# Shaping a minibinder for a chagasin-domain protein

Target sequence: MKVRLLATVAALILSTVLGCHFESRNPPSTKTLQVPMNDVLTQSDISQNITLAVGNTLVVQLGSNYTTPYRWTPDAKIGDSAIVKQTSHEFVPPTSDALGAPGTEVWTFAALKPGSTTITTSYSSFVDKNAKPACTYTLSVTVR

Starting binder sequence: MSEKEKLEEELLALQREAKKAMFKMYKDAKAAGTEEDEEWQEAFGRKWLEFMARIEAIEKKIAQ

Modelled complex:
């Protein structure tokens, strides 16, 4: 059976196909937006805008401190989910010091269809669910 | 050391204790996949409120 030979040829093809780095001209585009913890703590409303192409990945990074009960709403509110959809959410802890250094909540979204919509999430305490959010983040998205 | 300086030292120590305890509680929940569970959030919130009440009590003494 030539299965191992095919794996070897695949490795050699991978070596010669690395000349297909030529690809790097057209990788799927990832766009990134960031709001540092200092802005989250000092502003009650944060607004951003972005333009995407269909097939782009959008990454949104918001400062967050998980030693408190405050969290961004994990499932962001999307005005028109046919235009963009959320594909993930996670907390990335701080790299330096666990004693209250802020981390980052990270969302990913896929641009699905041309149009305009909004993405909204709020930084709120799960201890006092009736309190106003400490910060509301609103993103205006245009997909082309 | 003045009474105010003793209270300020106590406050800093309590704040460090709170941050360490709350972060440990979060890390344990993340490892268990429970950090979004309502029961866990209620327990986390109670522990956080207990720390905030102790911190507030010291802050009031300092402000007097």
């Amino acid at each position: 059976m030539k299965v191992r030979l095919l794996a070897t040829v695949a490795a050699l093809i991978l070596s010669t196909v690395l000349g297909c780095h030529f690809e790097s001209r057209n990788p799927p585009s990832t766009k990134t937006l960031q709001v540092p913890m200092n802005d989250v703590l000092t502003q009650s409303d944060i607004s951003q805008n972005i333009t995407l192409a269909v097939g782009n990945t959008l990454v949104v990074q918001l400062g967050s401190n998980y030693t408190t009960p405050y969290r961004w709403t994990p499932d962001a509110k999307i005005g028109d989910s046919a235009i963009v959809k959320q594909t993930s959410h996670e907390f990335v802890p701080p790299t330096s010091d666990a004693l209250g250094a802020p981390g980052t909540e990270v969302w990913t979204f896929a641009a699905l269809k041309p149009g305009s919509t909004t993405i909204t999430t709020s930084y709120s305490s799960f201890v006092d669910k009736n309190a106003k959010p400490a910060c509301t983040y609103t993103l205006s998205v245009t997909v082309r | 050391m003045s009474e105010k300086e003793k209270l300020e030292e106590e406050l800093l120590a309590l704040q460090r204790e709170a941050k360490k305890a709350m972060f440990k509680m979060y890390k344990d929940a993340k490892a268990a996949g429970t950090e979004e569970d309502e029961e866990w959030q209620e327990a986390f919130g109670r522990k956080w409120l207990e720390f905030m009440a102790r911190i507030e009590a010291i802050e009031k003494k300092i402000a007097q």

The target is a proteinase inhibitor I42 chagasin domain-containing protein from Actinomycetes. The site is mostly loops: Y66, T67, T68 and P69; P93, P94, D97 and L99; and F126, V127 and K129. Strands contribute R71 and F91. The binder has 64 residues, so every higher number below belongs to the target.

At the start, the binder's first helix meets the site through M22, F23 and Y26, and its second through Q41, F44 and W48. All structures and changes in binding come from computer prediction, not laboratory measurement. Each mutant is built on and compared with the reference, the best design so far.

## Q15L + W48F

Binder Q15 has no steady contact, while W48 rests on target T68 and P69. What happens with leucine and phenylalanine in their places?

The mutant is predicted to bind more tightly and becomes the reference. L15 reaches target L99, F48 keeps both partners, and binder K19 gains a hydrogen bond to the D97 backbone. Pairing leucines plausibly buries nonpolar surface, though either substitution could be responsible.

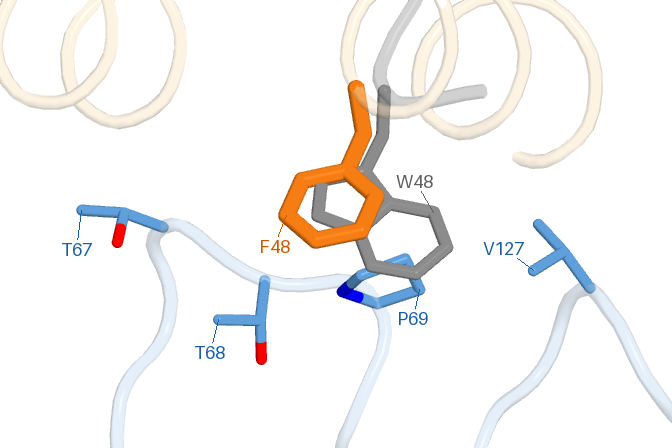
W48F beside target T67, T68, P69 and V127, with the old side chain gray, the new one orange and target residues blue. Dashes in these pictures mark polar contacts in a single prediction; the description keeps to bonds found in a majority of the models.

## M22K + F44V + F48Y

Binder M22 touches T67, F44 spans T67, T68, P69 and F126, and F48 covers T68 and P69. How do lysine, valine and tyrosine compare?

Predicted binding is far weaker, and the binder cannot be placed reliably. Shrinking F44 while adding a charge and a hydroxyl nearby probably disrupts a nonpolar cluster.

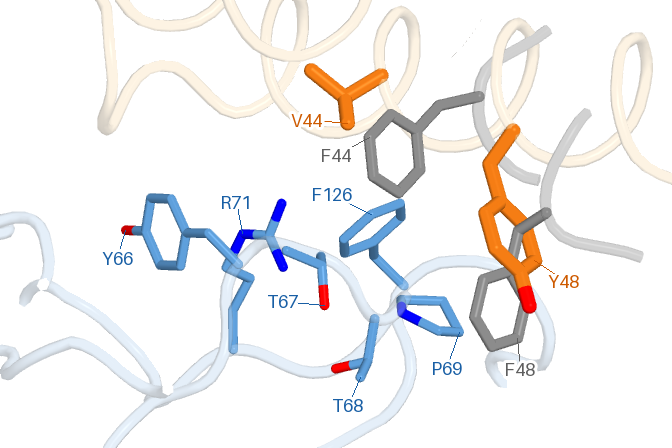
F44V and F48Y with target Y66 to P69, R71 and F126.

## F23L + Y26H + G45A

Binder F23 lies against T67, F91 and P93, Y26 meets Y66 and F91, and G45 grazes V127. What follows from leucine, histidine and alanine here?

The calculation strongly disfavors them. H26 retains both partners and A45 rests against V127, but L23 keeps only T67. Losing the ring's reach to F91 and P93 is a likely cost.

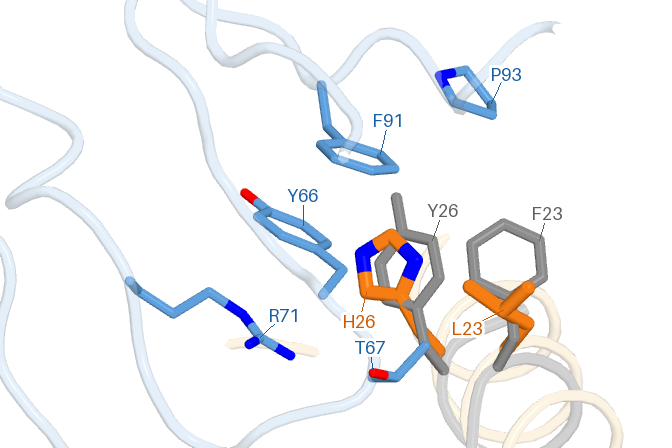
F23L and Y26H with target Y66, T67, R71, F91 and P93.

## K19N + F44L

Binder K19 hydrogen-bonds to the backbone of D97 and A98, and F44 bridges the T67 loop and F126. What is the effect of asparagine and leucine?

The pair is predicted to be very damaging, leaving no dependable arrangement of the complex. Asparagine may be too short to reach that backbone, and leucine lacks the ring's broad face.

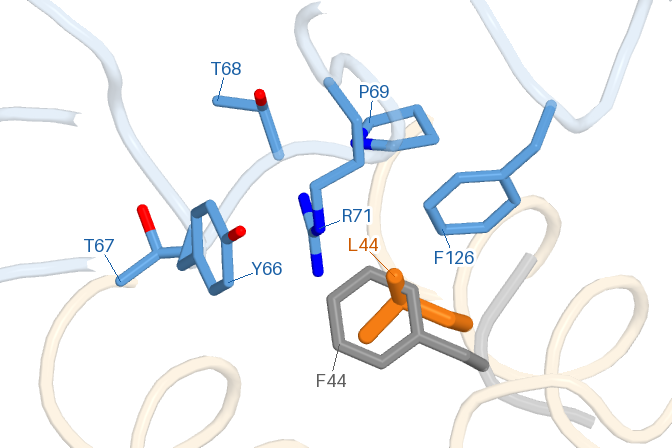
F44L with target Y66 to P69, R71 and F126.

## K19N + F48Q

What if asparagine replaces binder K19, the partner of D97 and A98, while glutamine replaces F48 over T68 and P69?

This mutant is predicted to bind much more weakly, and its position is uncertain. Keeping F44 is not enough, perhaps because backbone hydrogen bonds and nonpolar cover are removed together.

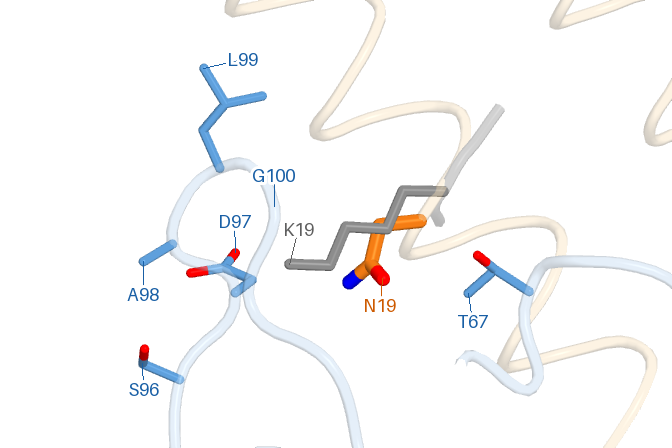
K19N with target T67 and S96 to G100.

## E36D + F44P

E36, in the binder's loop, brushes target P74, while F44 sits against T67 to P69 and F126. How do aspartate and proline fare?

They are computed to be highly unfavorable, with no trustworthy placement. Proline is the likelier cause, since it removes the ring and tends to break helices.

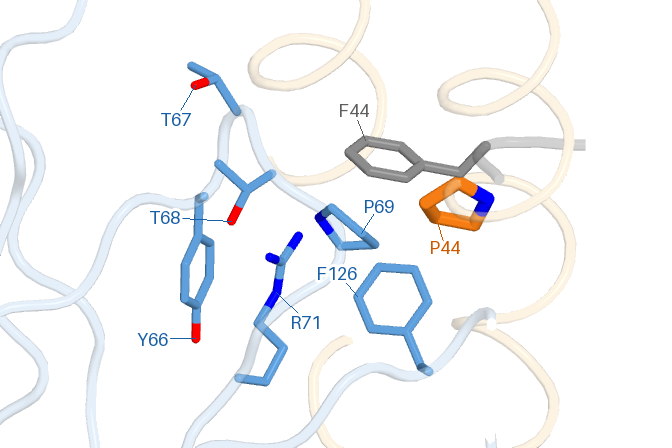
F44P with target Y66 to P69, R71 and F126.

## K19D + E35L

Binder K19 donates hydrogen bonds to the D97 and A98 backbone, and loop residue E35 just reaches Y66. What comes of aspartate at 19 and leucine at 35?

Predicted binding is weaker. The binder shifts: D19 and R16 meet L99, F23 leaves F91, and L35 has no steady partner. Aspartate cannot donate to backbone carbonyls and may be repelled by D97, which could explain the movement.

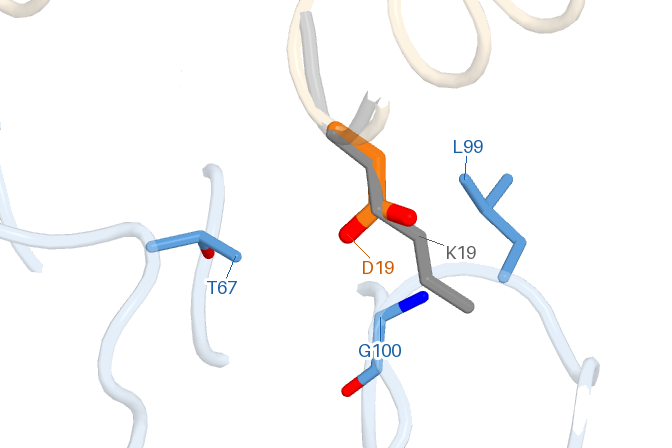
K19D with target T67, L99 and G100, the old binder overlaid on the new pose.

## L15M + F48Q

Binder L15 leans on L99, and F48 on T68 and P69. What do methionine and glutamine do here?

The mutant is heavily disfavored by the calculation. Both new residues keep those partners, although the binder moves. A polar amide probably matches P69 less well than an aromatic ring does.

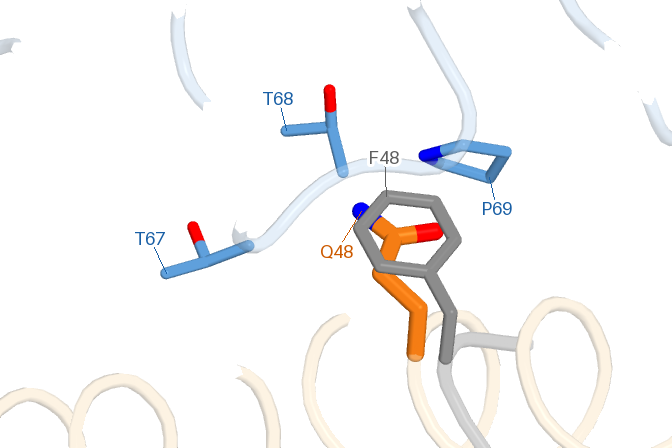
F48Q with target T67, T68 and P69.

## L15M + Y26F

Suppose methionine replaces binder L15 beside L99, and Y26, against Y66 and F91, loses its hydroxyl. How does the prediction respond?

Binding is expected to be far weaker. F26 keeps both aromatic neighbors, but M15 has no steady contact. Losing the leucine pairing or the hydroxyl may matter, though the contacts hardly explain so large a drop.

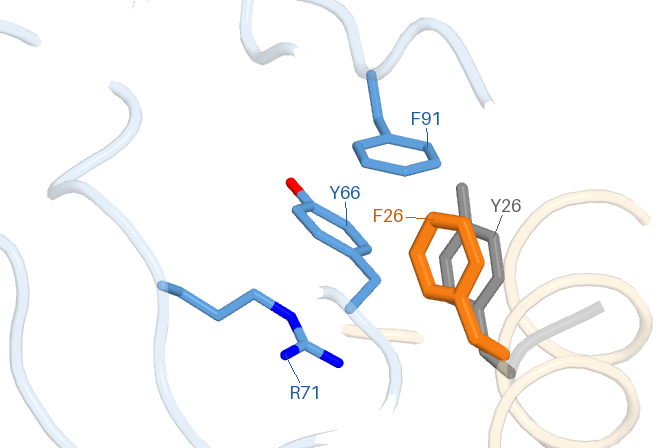
Y26F with target Y66, R71 and F91.

## Y26V + F44Q + F48Y

Binder Y26 contacts Y66 and F91, while F44 and F48 share T68 and P69, with F44 also touching T67 and F126. What do valine, glutamine and tyrosine bring?

Together they are predicted to be severely damaging, and no reliable complex emerges. Removing a ring from each helix probably strips away too much packing surface.

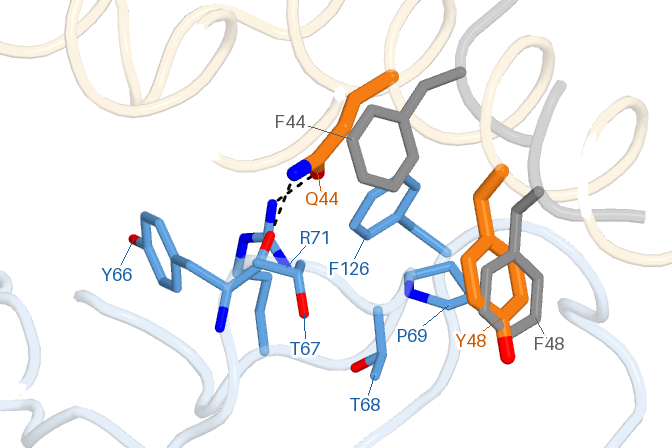
F44Q and F48Y with target Y66 to P69, R71 and F126.

## L15R + Y26N + F48L

Binder L15 meets L99, Y26 meets Y66 and F91, and F48 meets T68 and P69. How do arginine, asparagine and leucine perform?

The calculation finds them very unfavorable. N26 hydrogen-bonds to R71 and the Y66 backbone but loses F91. R15 stays on L99, and L48 keeps only P69. Binder F23 trades P93 for P94, and K19 loses its D97 bond. The new hydrogen bonds apparently cannot repay these losses.

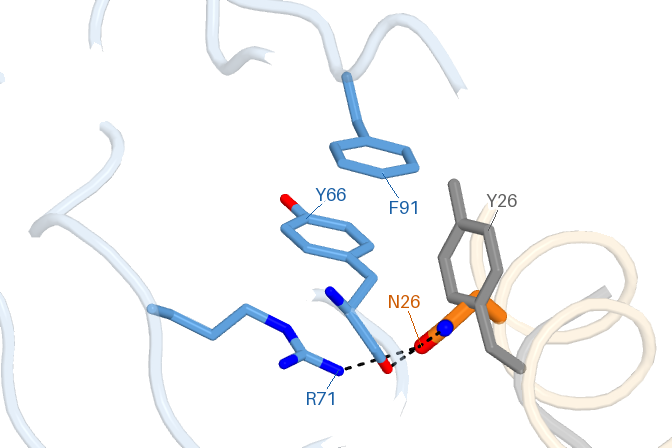
Y26N with target Y66, R71 and F91.

## L12W + Q41M

Binder L12 only skims L99, and Q41 lies against F126. What results from tryptophan and methionine?

Predicted binding is much weaker. W12 settles against L99 and M41 keeps F126, but K19 loses its bond to D97. The bulky tryptophan may disturb that loop, or position 41 may prefer a polar amide.

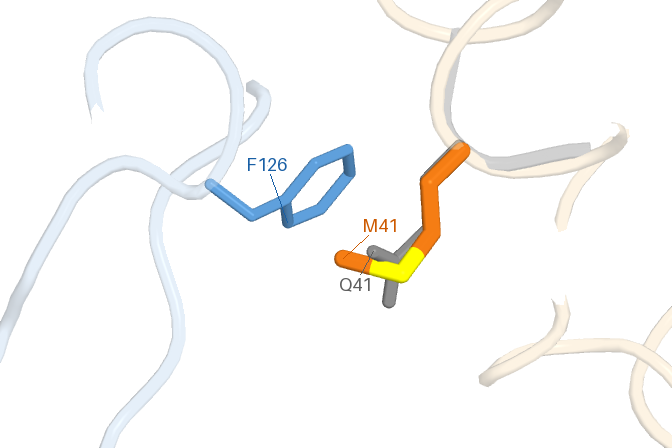
Q41M with target F126.

## A18K + Q41V + F48H

Binder A18 has no steady partner, Q41 touches F126, and F48 covers T68 and P69. Where do lysine, valine and histidine lead?

This mutant is strongly disfavored by the calculation. K18 hydrogen-bonds to the T67 backbone, V41 contacts F126 and V127, and H48 keeps its predecessor's partners. However, F44 loses T67, and K19 exchanges its D97 bond for contact with T67. Those losses and the more polar ring at 48 may outweigh the gains.

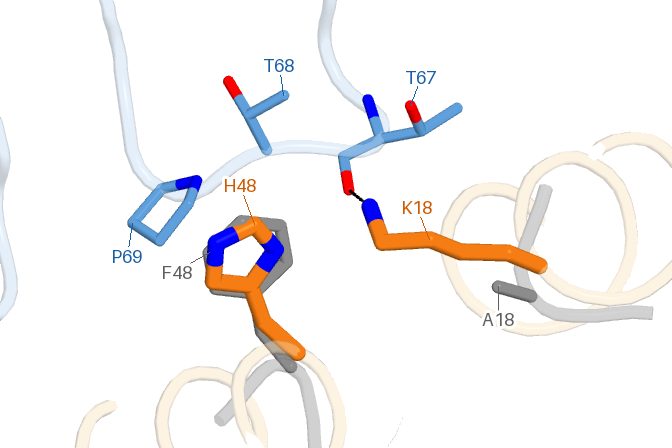
F48H and A18K with target T67, T68 and P69.

## Q41A + F44M

Binder Q41 and F44 both touch F126, and F44 also covers T67 to P69. What happens with alanine and methionine?

The mutant is predicted to bind far more weakly, without a credible docking position. Alanine offers F126 little surface, and flexible methionine is probably a poor stand-in for a flat ring.

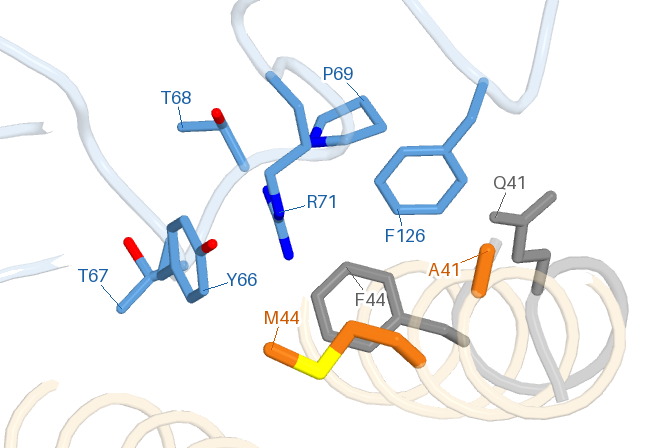
F44M and Q41A with target Y66 to P69, R71 and F126.

## R16F + K19Q + F48T

Binder R16 grazes L99, K19 bonds to the D97 and A98 backbone, and F48 rests on T68 and P69. How are phenylalanine, glutamine and threonine received?

They are computed to be very unfavorable, leaving the binder's placement unresolved. Any benefit from a ring near L99 is presumably outweighed by losing the lysine and the ring at 48.

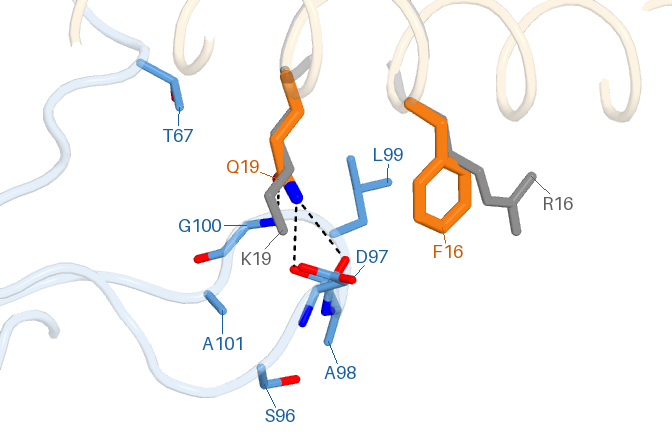
K19Q and R16F with target T67 and S96 to A101.

## K20D + F23W

Binder K20 makes no steady contact, whereas F23 touches T67, F91 and P93. What do aspartate and tryptophan change?

The pair is predicted to be advantageous, making this the new reference. W23 keeps those partners and adds Y66 and P94. Binder R16 and K19 now lie against L99, although K19 loses its A98 bond. Since D20 has no steady contact, the broader ring is the likelier contributor.

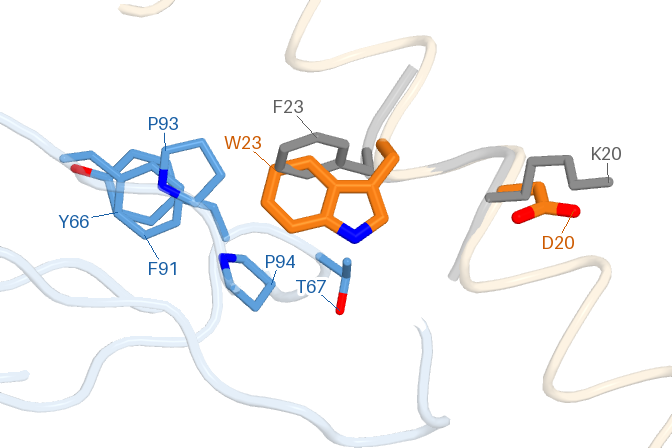
F23W and K20D with target Y66, T67, F91, P93 and P94.

## A18Y + K27Y + L49D

Binder A18 and K27 lack steady contacts, and L49 only brushes V127. What follows from two tyrosines and an aspartate?

Predicted binding is stronger, and this mutant becomes the reference. Y18 presses against T67 and hydrogen-bonds to both its backbone and side chain. Y27 grazes P93, W23 loses P93, and D49 has no steady partner. Y18 plausibly helps most, its ring and hydroxyl matching threonine's mixed character.

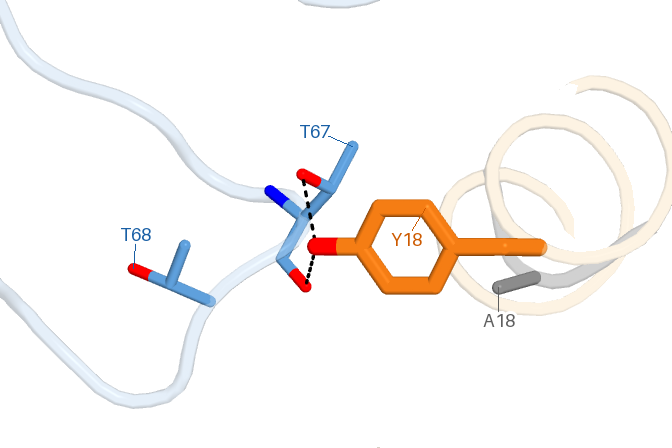
A18Y with target T67 and T68.

## Y18W + W40Y + Q41M

Binder Y18 packs and hydrogen-bonds with T67, W40 lightly touches R71 and F126, and Q41 meets F126. How do tryptophan, tyrosine and methionine compare?

They are predicted to be highly damaging. W18 only skims T67 and T68, Y40 grazes R71, M41 keeps F126, and binder L15 loses L99. Losing tyrosine's hydrogen bonds is a likely cause, though Q41M also appeared in an earlier disfavored mutant.

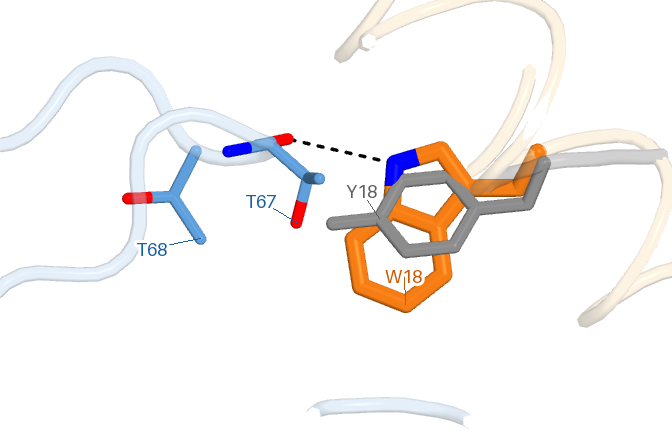
Y18W with target T67 and T68.

## What the target wants

The best design carries Q15L + A18Y + K20D + F23W + K27Y + W48F + L49D. It is predicted to bind far more tightly than the start, with a confidently modelled interface.

Its sequence: MSEKEKLEEELLALLREYKDAMWKMYYDAKAAGTEEDEEWQEAFGRKFDEFMARIEAIEKKIAQ

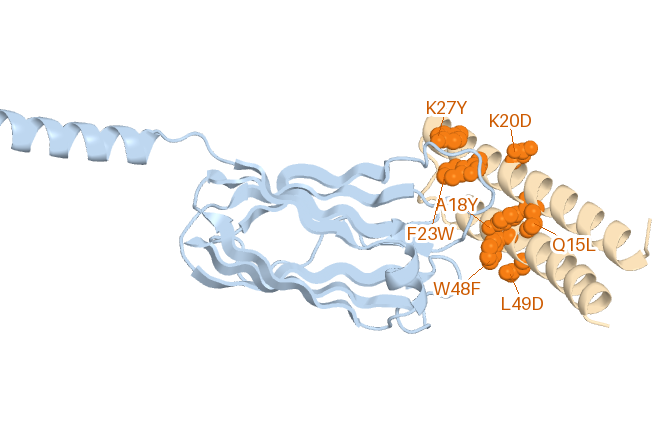
The whole final complex, with the target pale blue, the binder pale orange and side chains that differ from the start as orange spheres.

The predictions favor aromatic side chains around the target's Y66 to P69 loop. On the binder's second helix, F44 and F48 cover T68 and P69, while F44 and Q41 meet F126. On the first, W23 and Y26 engage Y66 and F91, with W23 extending to P94. M22 and Y18 lie against T67, the tyrosine adding hydrogen bonds. L15 and the long side chains of R16 and K19 gather around target L99.

No substitution was tested alone, so individual preferences are inferences. Still, the calculations argue against replacing binder F44, Y26, Q41 or K19, shrinking the ring at 23, or putting a smaller or more polar residue at 48. They favor extending contacts to target T67, P94 and L99 while keeping the aromatic core intact.